Changing a nanobody against an ArnR1-like winged helix-turn-helix protein

The target is an ArnR1-like winged helix-turn-helix domain-containing protein from Nitrososphaerota, and the sequence used may be one domain of it. The site is mostly helical, with adjoining loops and a little strand.

Target sequence: MKNRSRTEIISMILDSVSSGATKTKIMYRAYLSYAQLKDYLEFMEKNELVRHEDGTQVYRITEKGIKLMRLCEEVGDMITPTHGYELAKVSF

Starting nanobody: QGQLVESGGGLVQPGGSLRLSCADAGDIPSLFAMAWYRQAPGKERELVARIYVDGSPKYADFVKGRFTISRDNAKSTLYLQMNSLKPEDTAMYYCARRVGGFSGRYYWGQGTRVTVSA

Computed backbone of the complex, before any changes:
């Protein structure tokens, strides 16, 4: 797997917690080691992109996290060739 | 991953309506943008409509208010309501889901055919 940017990793974590997720599920969904996830979650909680749901092991996305995902989508639209979308992972 | 399944296509007269559906059968829920694209014979695949993570839509200019994109997150289903259909809307319609944050890449379903003719 190629190296992923910090922004790509953050967006994958945000997507993973969009319906709620434990650390174990986030690691699985975003392909992260525990050490990586711990660092990202600390940063993301401090910046109010995710929140730890009190009394559970679940993390959830915040409104600011949703806004960040939306901004990432806009950036991607601006810098990706219009009709050059890749089908590498899904083929007919 | 062939987990996107489109339905609702068919043959319809000009001025008619169709509602396309796309089920995301994957185990992993996602809020990344979803979109409808279409491809007519001999033409390049083109965006029809996109719905972003926050629910905001974006439409191609040729839609001109005739189509409405929506998403039911509880059912993991994407919809396209197509009204006032024209012969030039004849195409294979594909559901797509964004592959990551800022790359702008999408993966596609198998498509559903829409034919608009008298």
């Amino acid at each position: 797997m190629k190296n992923r940017s910090r922004t790509e990793i953050i967006s994958m974590i945000l997507d993973s917690v969009s319906s709620g997720a434990t650390k174990t599920k986030i690691m699985y969904r975003a392909y992260l080691s525990y050490a990586q996830l711990k660092d990202y979650l600390e940063f993301m909680e401090k910046n109010e992109l995710v929140r730890h749901e009190d009394g559970t092991q679940v993390y959830r996305i915040t409104e600011k996290g949703i806004k960040l995902m939306r901004l990432c989508e806009e950036v991607g639209d601006m810098i990706t060739p219009t009709h050059g979308y890749e089908l590498a992972k899904v083929s007919f | 991953q062939g987990q996107l399944v489109e339905s609702g296509g068919g043959l319809v007269q000009p001025g008619g309506s169709l509602r396309l559906s796309c089920a995301d059968a994957g185990d992993i829920p996602s809020l990344f943008a979803m979109a409808w694209y279409r491809q007519a014979p001999g033409k390049e695949r083109e965006l029809v409509a996109r719905i972003y993570v926050d629910g905001s839509p974006k439409y191609a200019d040729f839609v001109k208010g005739r189509f409405t994109i929506s998403r039911d997150n509880a059912k993991s289903t994407l919809y396209l309501q197509m009204n006032s259909l024209k012969p030039e809307d004849t195409a294979m319609y594909y559901c797509a889901r964004r592959v990551g944050g800022f790359s702008g890449r999408y993966y596609w379903g198998q498509g559903t055919r829409v034919t608009v003719s008298a």

All structures and binding effects described here are computed, not measured. Residues are numbered sequentially along each chain, not by an antibody scheme.

At the start, the binder's first binding loop, CDR1, lies against target Ser11, Asp15, Ser18, Arg29 and Met69. CDR2 meets target Met69, Arg70, Glu73 and Asp77, while CDR3 reaches target Glu73, Val75 and Asp77. Each round makes one change to the reference, the best binder so far.

1. Ile28Thr, in CDR1, leaves predicted affinity about the same. Isoleucine rests against target Arg29, and threonine keeps that contact while adding a hydrogen bond to it. The extra bond brings no evident benefit, so the starting design remains the reference.

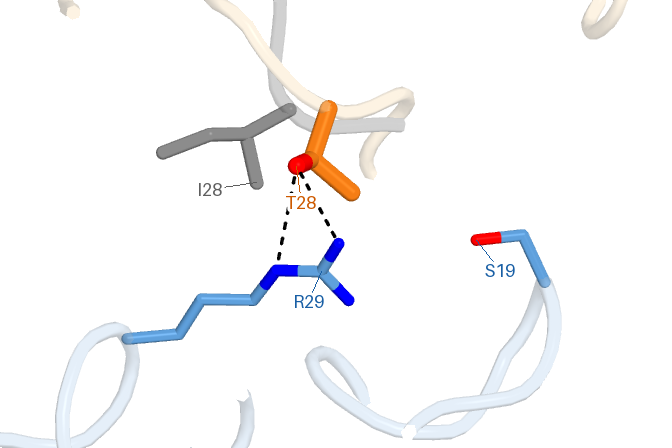
Ile28Thr near target Ser19 and Arg29, with the old side chain in gray, the new one in orange and target residues in blue. Only one of the repeated predictions is pictured each time, with dashes for its possible hydrogen bonds; the description keeps to bonds found in a majority of the models.

2. Phe102Leu, in CDR3, is predicted to improve binding. Phenylalanine packs only against target Val75, whereas leucine also reaches target Thr7, Glu8 and Cys72. Binder Trp108 loses its contact with target Tyr85. The smaller, branched side chain probably fits among these helical residues better than a flat ring does. Leu102 is carried forward.

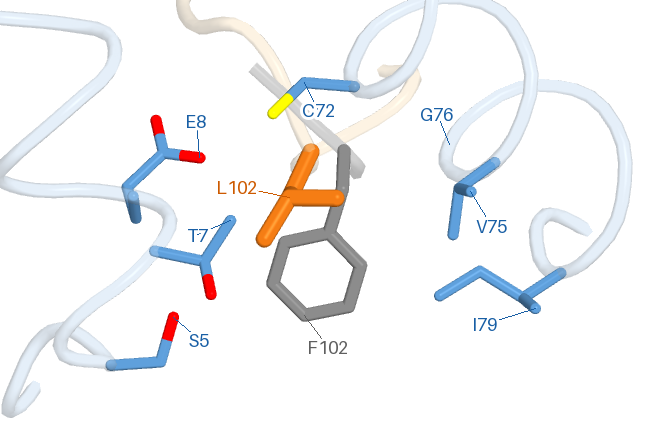
Phe102Leu with target residues including Thr7, Glu8, Cys72 and Val75.

3. Tyr107Met, in CDR3, has little predicted effect on binding. Tyrosine only grazes target Val90, and methionine finds no lasting partner, so there seems to be little at stake here. The reference keeps Tyr107.

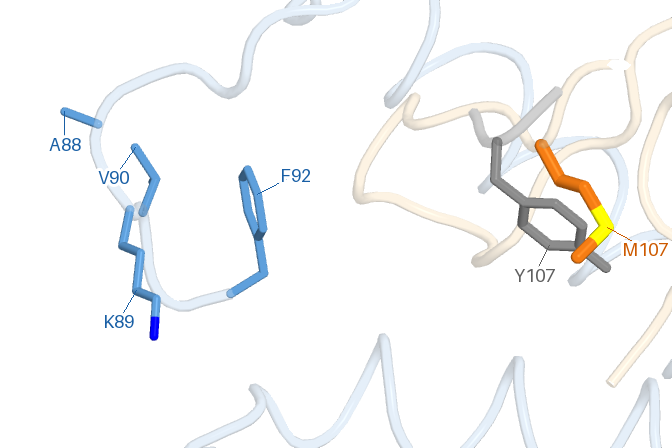
Tyr107Met with target Ala88, Lys89, Val90 and Phe92.

4. With Gly101Ala, in CDR3, predicted affinity holds steady. Glycine's backbone hydrogen bond to the backbone of target Glu73 gives way to faint contacts with target Ser11, Met69, Cys72 and Glu73. Packing is also lost between binder Arg98 and target Glu73, and between binder Leu102 and target Glu8. These losses carry no apparent cost, and Gly101 stays.

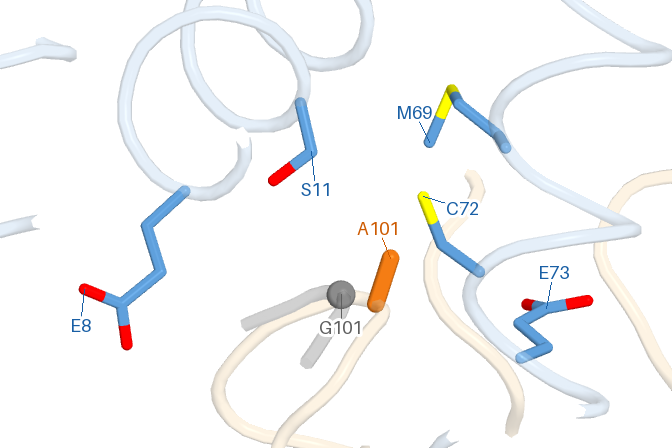
Gly101Ala with target Glu8, Ser11, Met69, Cys72 and Glu73.

5. Phe32Gly, in CDR1, is predicted to strengthen binding. The ring lies against target Ser11, Met12, Asp15 and Met69, while glycine merely brushes target Ser18, Met69 and Glu73. The binder shifts, and the backbones of its Pro29 and Leu31 gain hydrogen bonds to target Ser19 and Ser18, respectively. Leu31 also settles against Ser19.

In exchange, binder Ile28 leaves target Arg29, and hydrogen bonds are lost from binder Leu31 to target Asp15 and from binder Tyr52 to target Asp77. The ring may have been holding the loop away from a better position, despite its own contacts. Gly32 joins Leu102 in the reference.

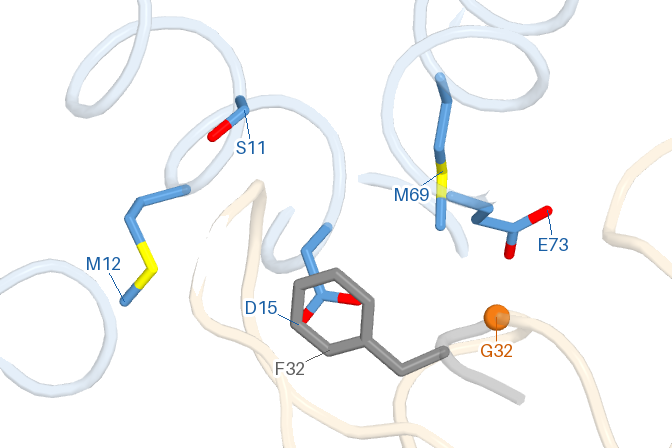
Phe32Gly with target Ser11, Met12, Asp15, Met69 and Glu73.

6. Arg50Leu, in CDR2, is predicted neither to stabilize nor to destabilize the complex appreciably. Arginine's salt bridge with target Asp77 is reduced to a glancing contact, and the backbone of binder Ser103 gains a hydrogen bond to target Glu8. The bridge appears dispensable, perhaps because binder Arg98 also pairs with Asp77. The change is not kept.

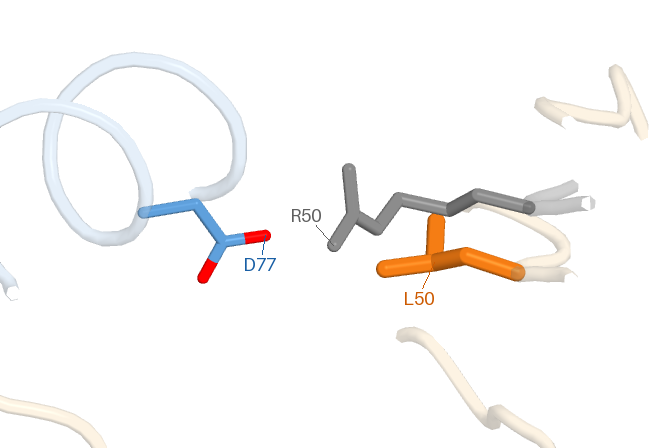
Arg50Leu beside target Asp77.

7. Gly32His, in CDR1, is predicted to weaken binding greatly. Histidine forms a hydrogen bond to target Asp15 that glycine lacks, and the binder moves. Its Asp27 gains a salt bridge with target Arg29, and its Tyr52 a hydrogen bond to target Asp77. However, binder Pro29, Ser30 and Leu31 lose their hydrogen bonds to target Ser19, Asp15 and Ser18, respectively. Together with round 5, this suggests that a ring at position 32, polar or not, keeps CDR1 from seating well. Gly32 stays.

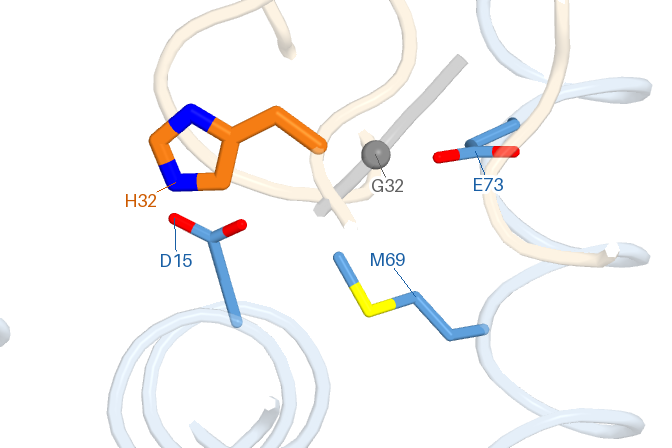
Gly32His with target Asp15, Met69 and Glu73.

8. Arg105Lys, in CDR3, makes no real difference to predicted affinity. Arginine hardly reaches target Glu86, and lysine keeps the charge without a stable contact. Elsewhere, binder Ile28 meets target Phe92 and binder Leu102 leaves target Glu8. The reference stands.

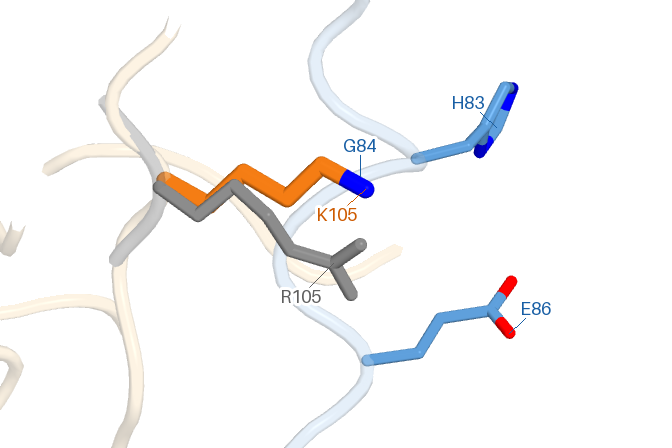
Arg105Lys with target His83, Gly84 and Glu86.

9. Arg50His, in CDR2, is predicted to impair binding. The salt bridge with target Asp77 disappears, and histidine makes no lasting contact. Leucine gives up the same bridge without penalty, so the likelier cause is the accompanying shift of the binder. Its Leu31 comes off target Ser19, and its Leu102 and Ser103 lose hydrogen bonds to target Ser11 and Glu8. New contacts from binder Tyr52 to target Asp77 and binder Val99 to target Met12 apparently fail to compensate. Arg50 is retained.

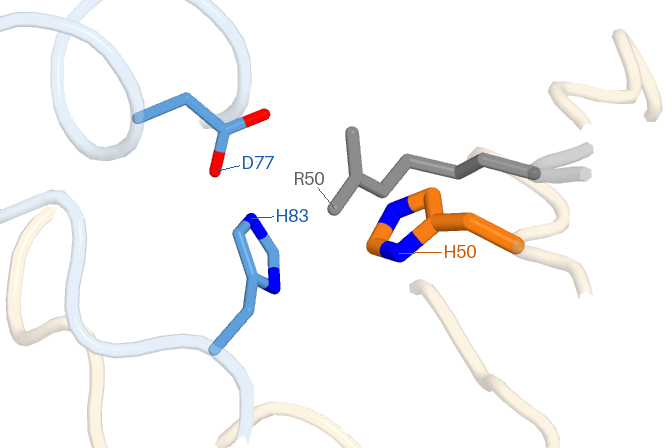
Arg50His with target Asp77 and His83.

10. After Ser103Lys, in CDR3, predicted affinity is essentially unchanged. Serine's hydrogen bond to target Glu8 becomes a salt bridge with added packing. Meanwhile, binder Leu102 loses target Thr7, and binder Lys58 approaches the likewise positive target Arg70. These effects may cancel, and Ser103 stays.

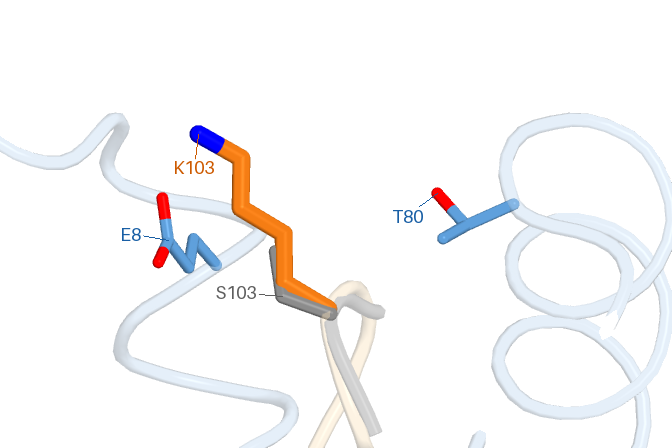
Ser103Lys with target Glu8 and Thr80.

11. Asp27Ile, in CDR1, is predicted to leave binding much as it is. Neither side chain holds a contact with the target, which may be why losing the charge matters so little. Binder Arg105 comes to rest on target Tyr85, but the change is set aside.

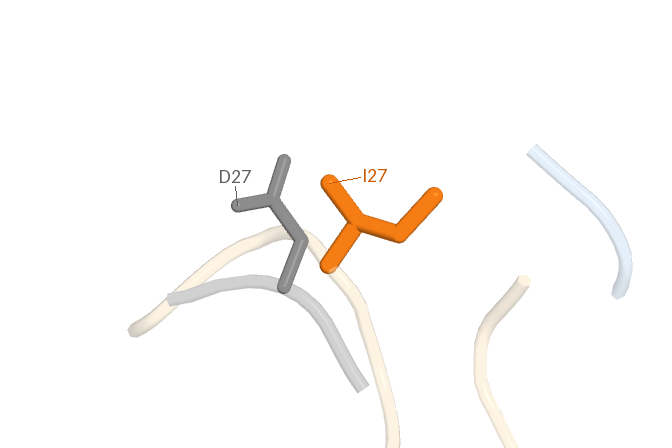
Asp27Ile, with the old binder laid onto the new pose and no target residue close enough to draw.

12. Pro29Phe, in CDR1, gives a complex of similar predicted stability. The backbone hydrogen bond to target Ser19 is lost, and the ring only skims target Ser19 and Arg29. The binder repositions, gaining contacts with target Glu73 and Gly76 and losing hydrogen bonds to target Ser11 and Glu8, while its Tyr52 replaces Tyr106 in bonding to target Asp77. The trade seems even, and Pro29 remains.

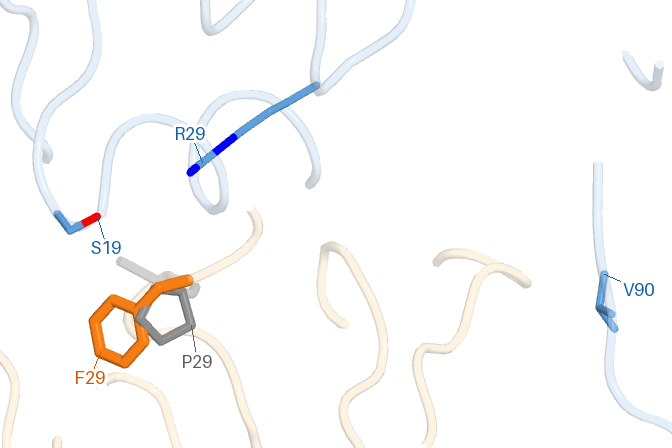
Pro29Phe with target Ser19, Arg29 and Val90.

13. Gly101Val, in CDR3, scarcely alters predicted affinity. In the current reference, glycine lightly touches target Ser11 and Met12, whereas valine presses against target Ser11, Asp15, Met69, Cys72 and Glu73. The binder shifts, exchanging hydrogen bonds to target Asp15, Ser11 and Glu8 for others to target Asp77, Glu73 and Thr80. More packing thus yields no net gain, and Gly101 is kept.

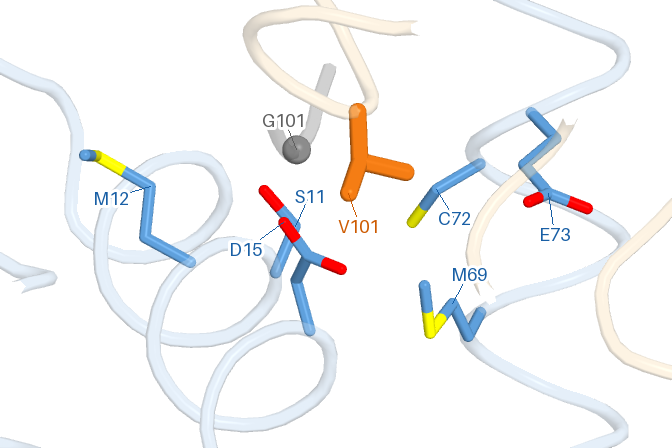
Gly101Val with target Ser11, Met12, Asp15, Met69, Cys72 and Glu73.

14. Gly26Trp, in CDR1, is predicted to be roughly neutral for binding. Glycine has no stable partner, while tryptophan leans on target Phe92, as binder Val99 now does. Binder Tyr37 gains a hydrogen bond to target Thr82, and binder Leu102 loses target Glu8. Phe92 ends the target chain and may be too mobile to offer much grip. The change is dropped.

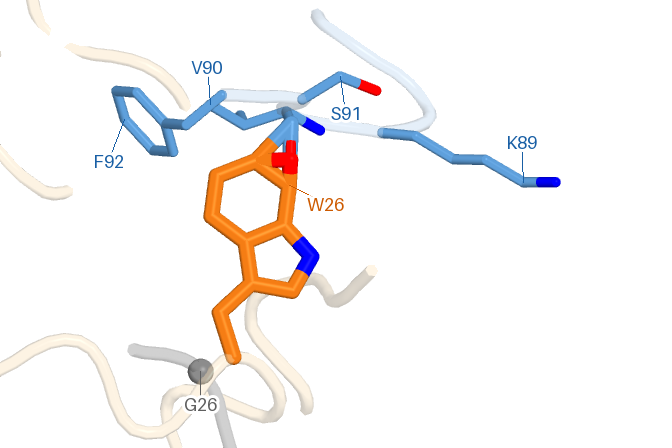
Gly26Trp with target Lys89, Val90, Ser91 and Phe92.

15. With Tyr106Asn, in CDR3, predicted affinity stays about level. Tyrosine packs against target Asp77 and hydrogen bonds to it, while asparagine only grazes target Gly84 and Glu86. As the binder moves, it loses hydrogen bonds to target Ser11 and Glu8 but gains packing against target Arg29 and Glu73. Binder Tyr52 also bonds to Asp77, possibly covering for the missing tyrosine. The reference keeps Tyr106.

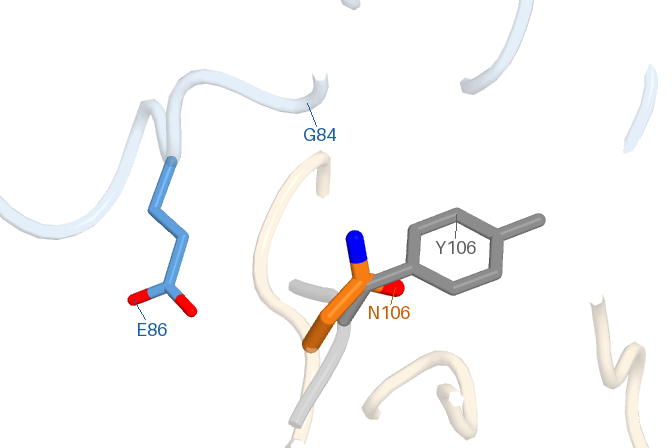
Tyr106Asn with target Gly84 and Glu86, the old binder laid onto the new pose.

16. Arg105Ser, in CDR3, produces no clear change in predicted binding. The marginal contact with target Glu86 vanishes, and binder Leu102 slips off target Thr7. As with lysine, the result suggests that this side chain contributes little. The reference is unchanged.

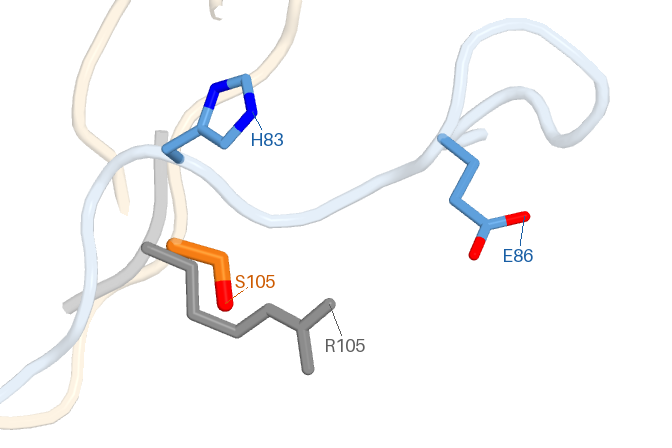
Arg105Ser with target His83 and Glu86.

The best design overall is Phe32Gly + Phe102Leu. It is predicted to bind far better than the starting nanobody, with moderate confidence in the modelled interface.

Final nanobody: QGQLVESGGGLVQPGGSLRLSCADAGDIPSLGAMAWYRQAPGKERELVARIYVDGSPKYADFVKGRFTISRDNAKSTLYLQMNSLKPEDTAMYYCARRVGGLSGRYYWGQGTRVTVSA

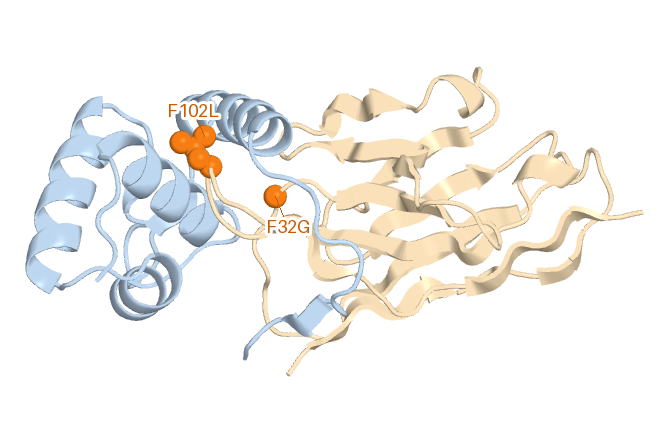
The whole final complex, with the target in pale blue, the binder in pale orange and the Phe32Gly + Phe102Leu positions as orange spheres.

The predictions favor a binder whose loops sit close to the target. In CDR1, that means glycine at position 32, with binder residues 29 to 31 hydrogen bonding to target Asp15, Ser18 and Ser19, largely through their backbone. In CDR3, they favor leucine over phenylalanine at position 102, nestled among target Thr7, Glu8, Cys72 and Val75. Beside it, either serine or lysine at binder position 103 can partner target Glu8.

The rest of the modelled interface combines packing with complementary charge. Binder Tyr52 and Val53 lie against target Arg70 and Glu73, binder Asp54 pairs with Arg70, and binder Arg98 pairs with target Asp77, although no round tests these positions. The predictions argue against a bulky ring at binder position 32 and against histidine at 50, where arginine and leucine both serve. They show no reward for the changes at peripheral positions 26, 27, 105 and 107, or for extra packing at 101. Against this target, how the loops settle as a whole appears to matter more than how much any one side chain touches.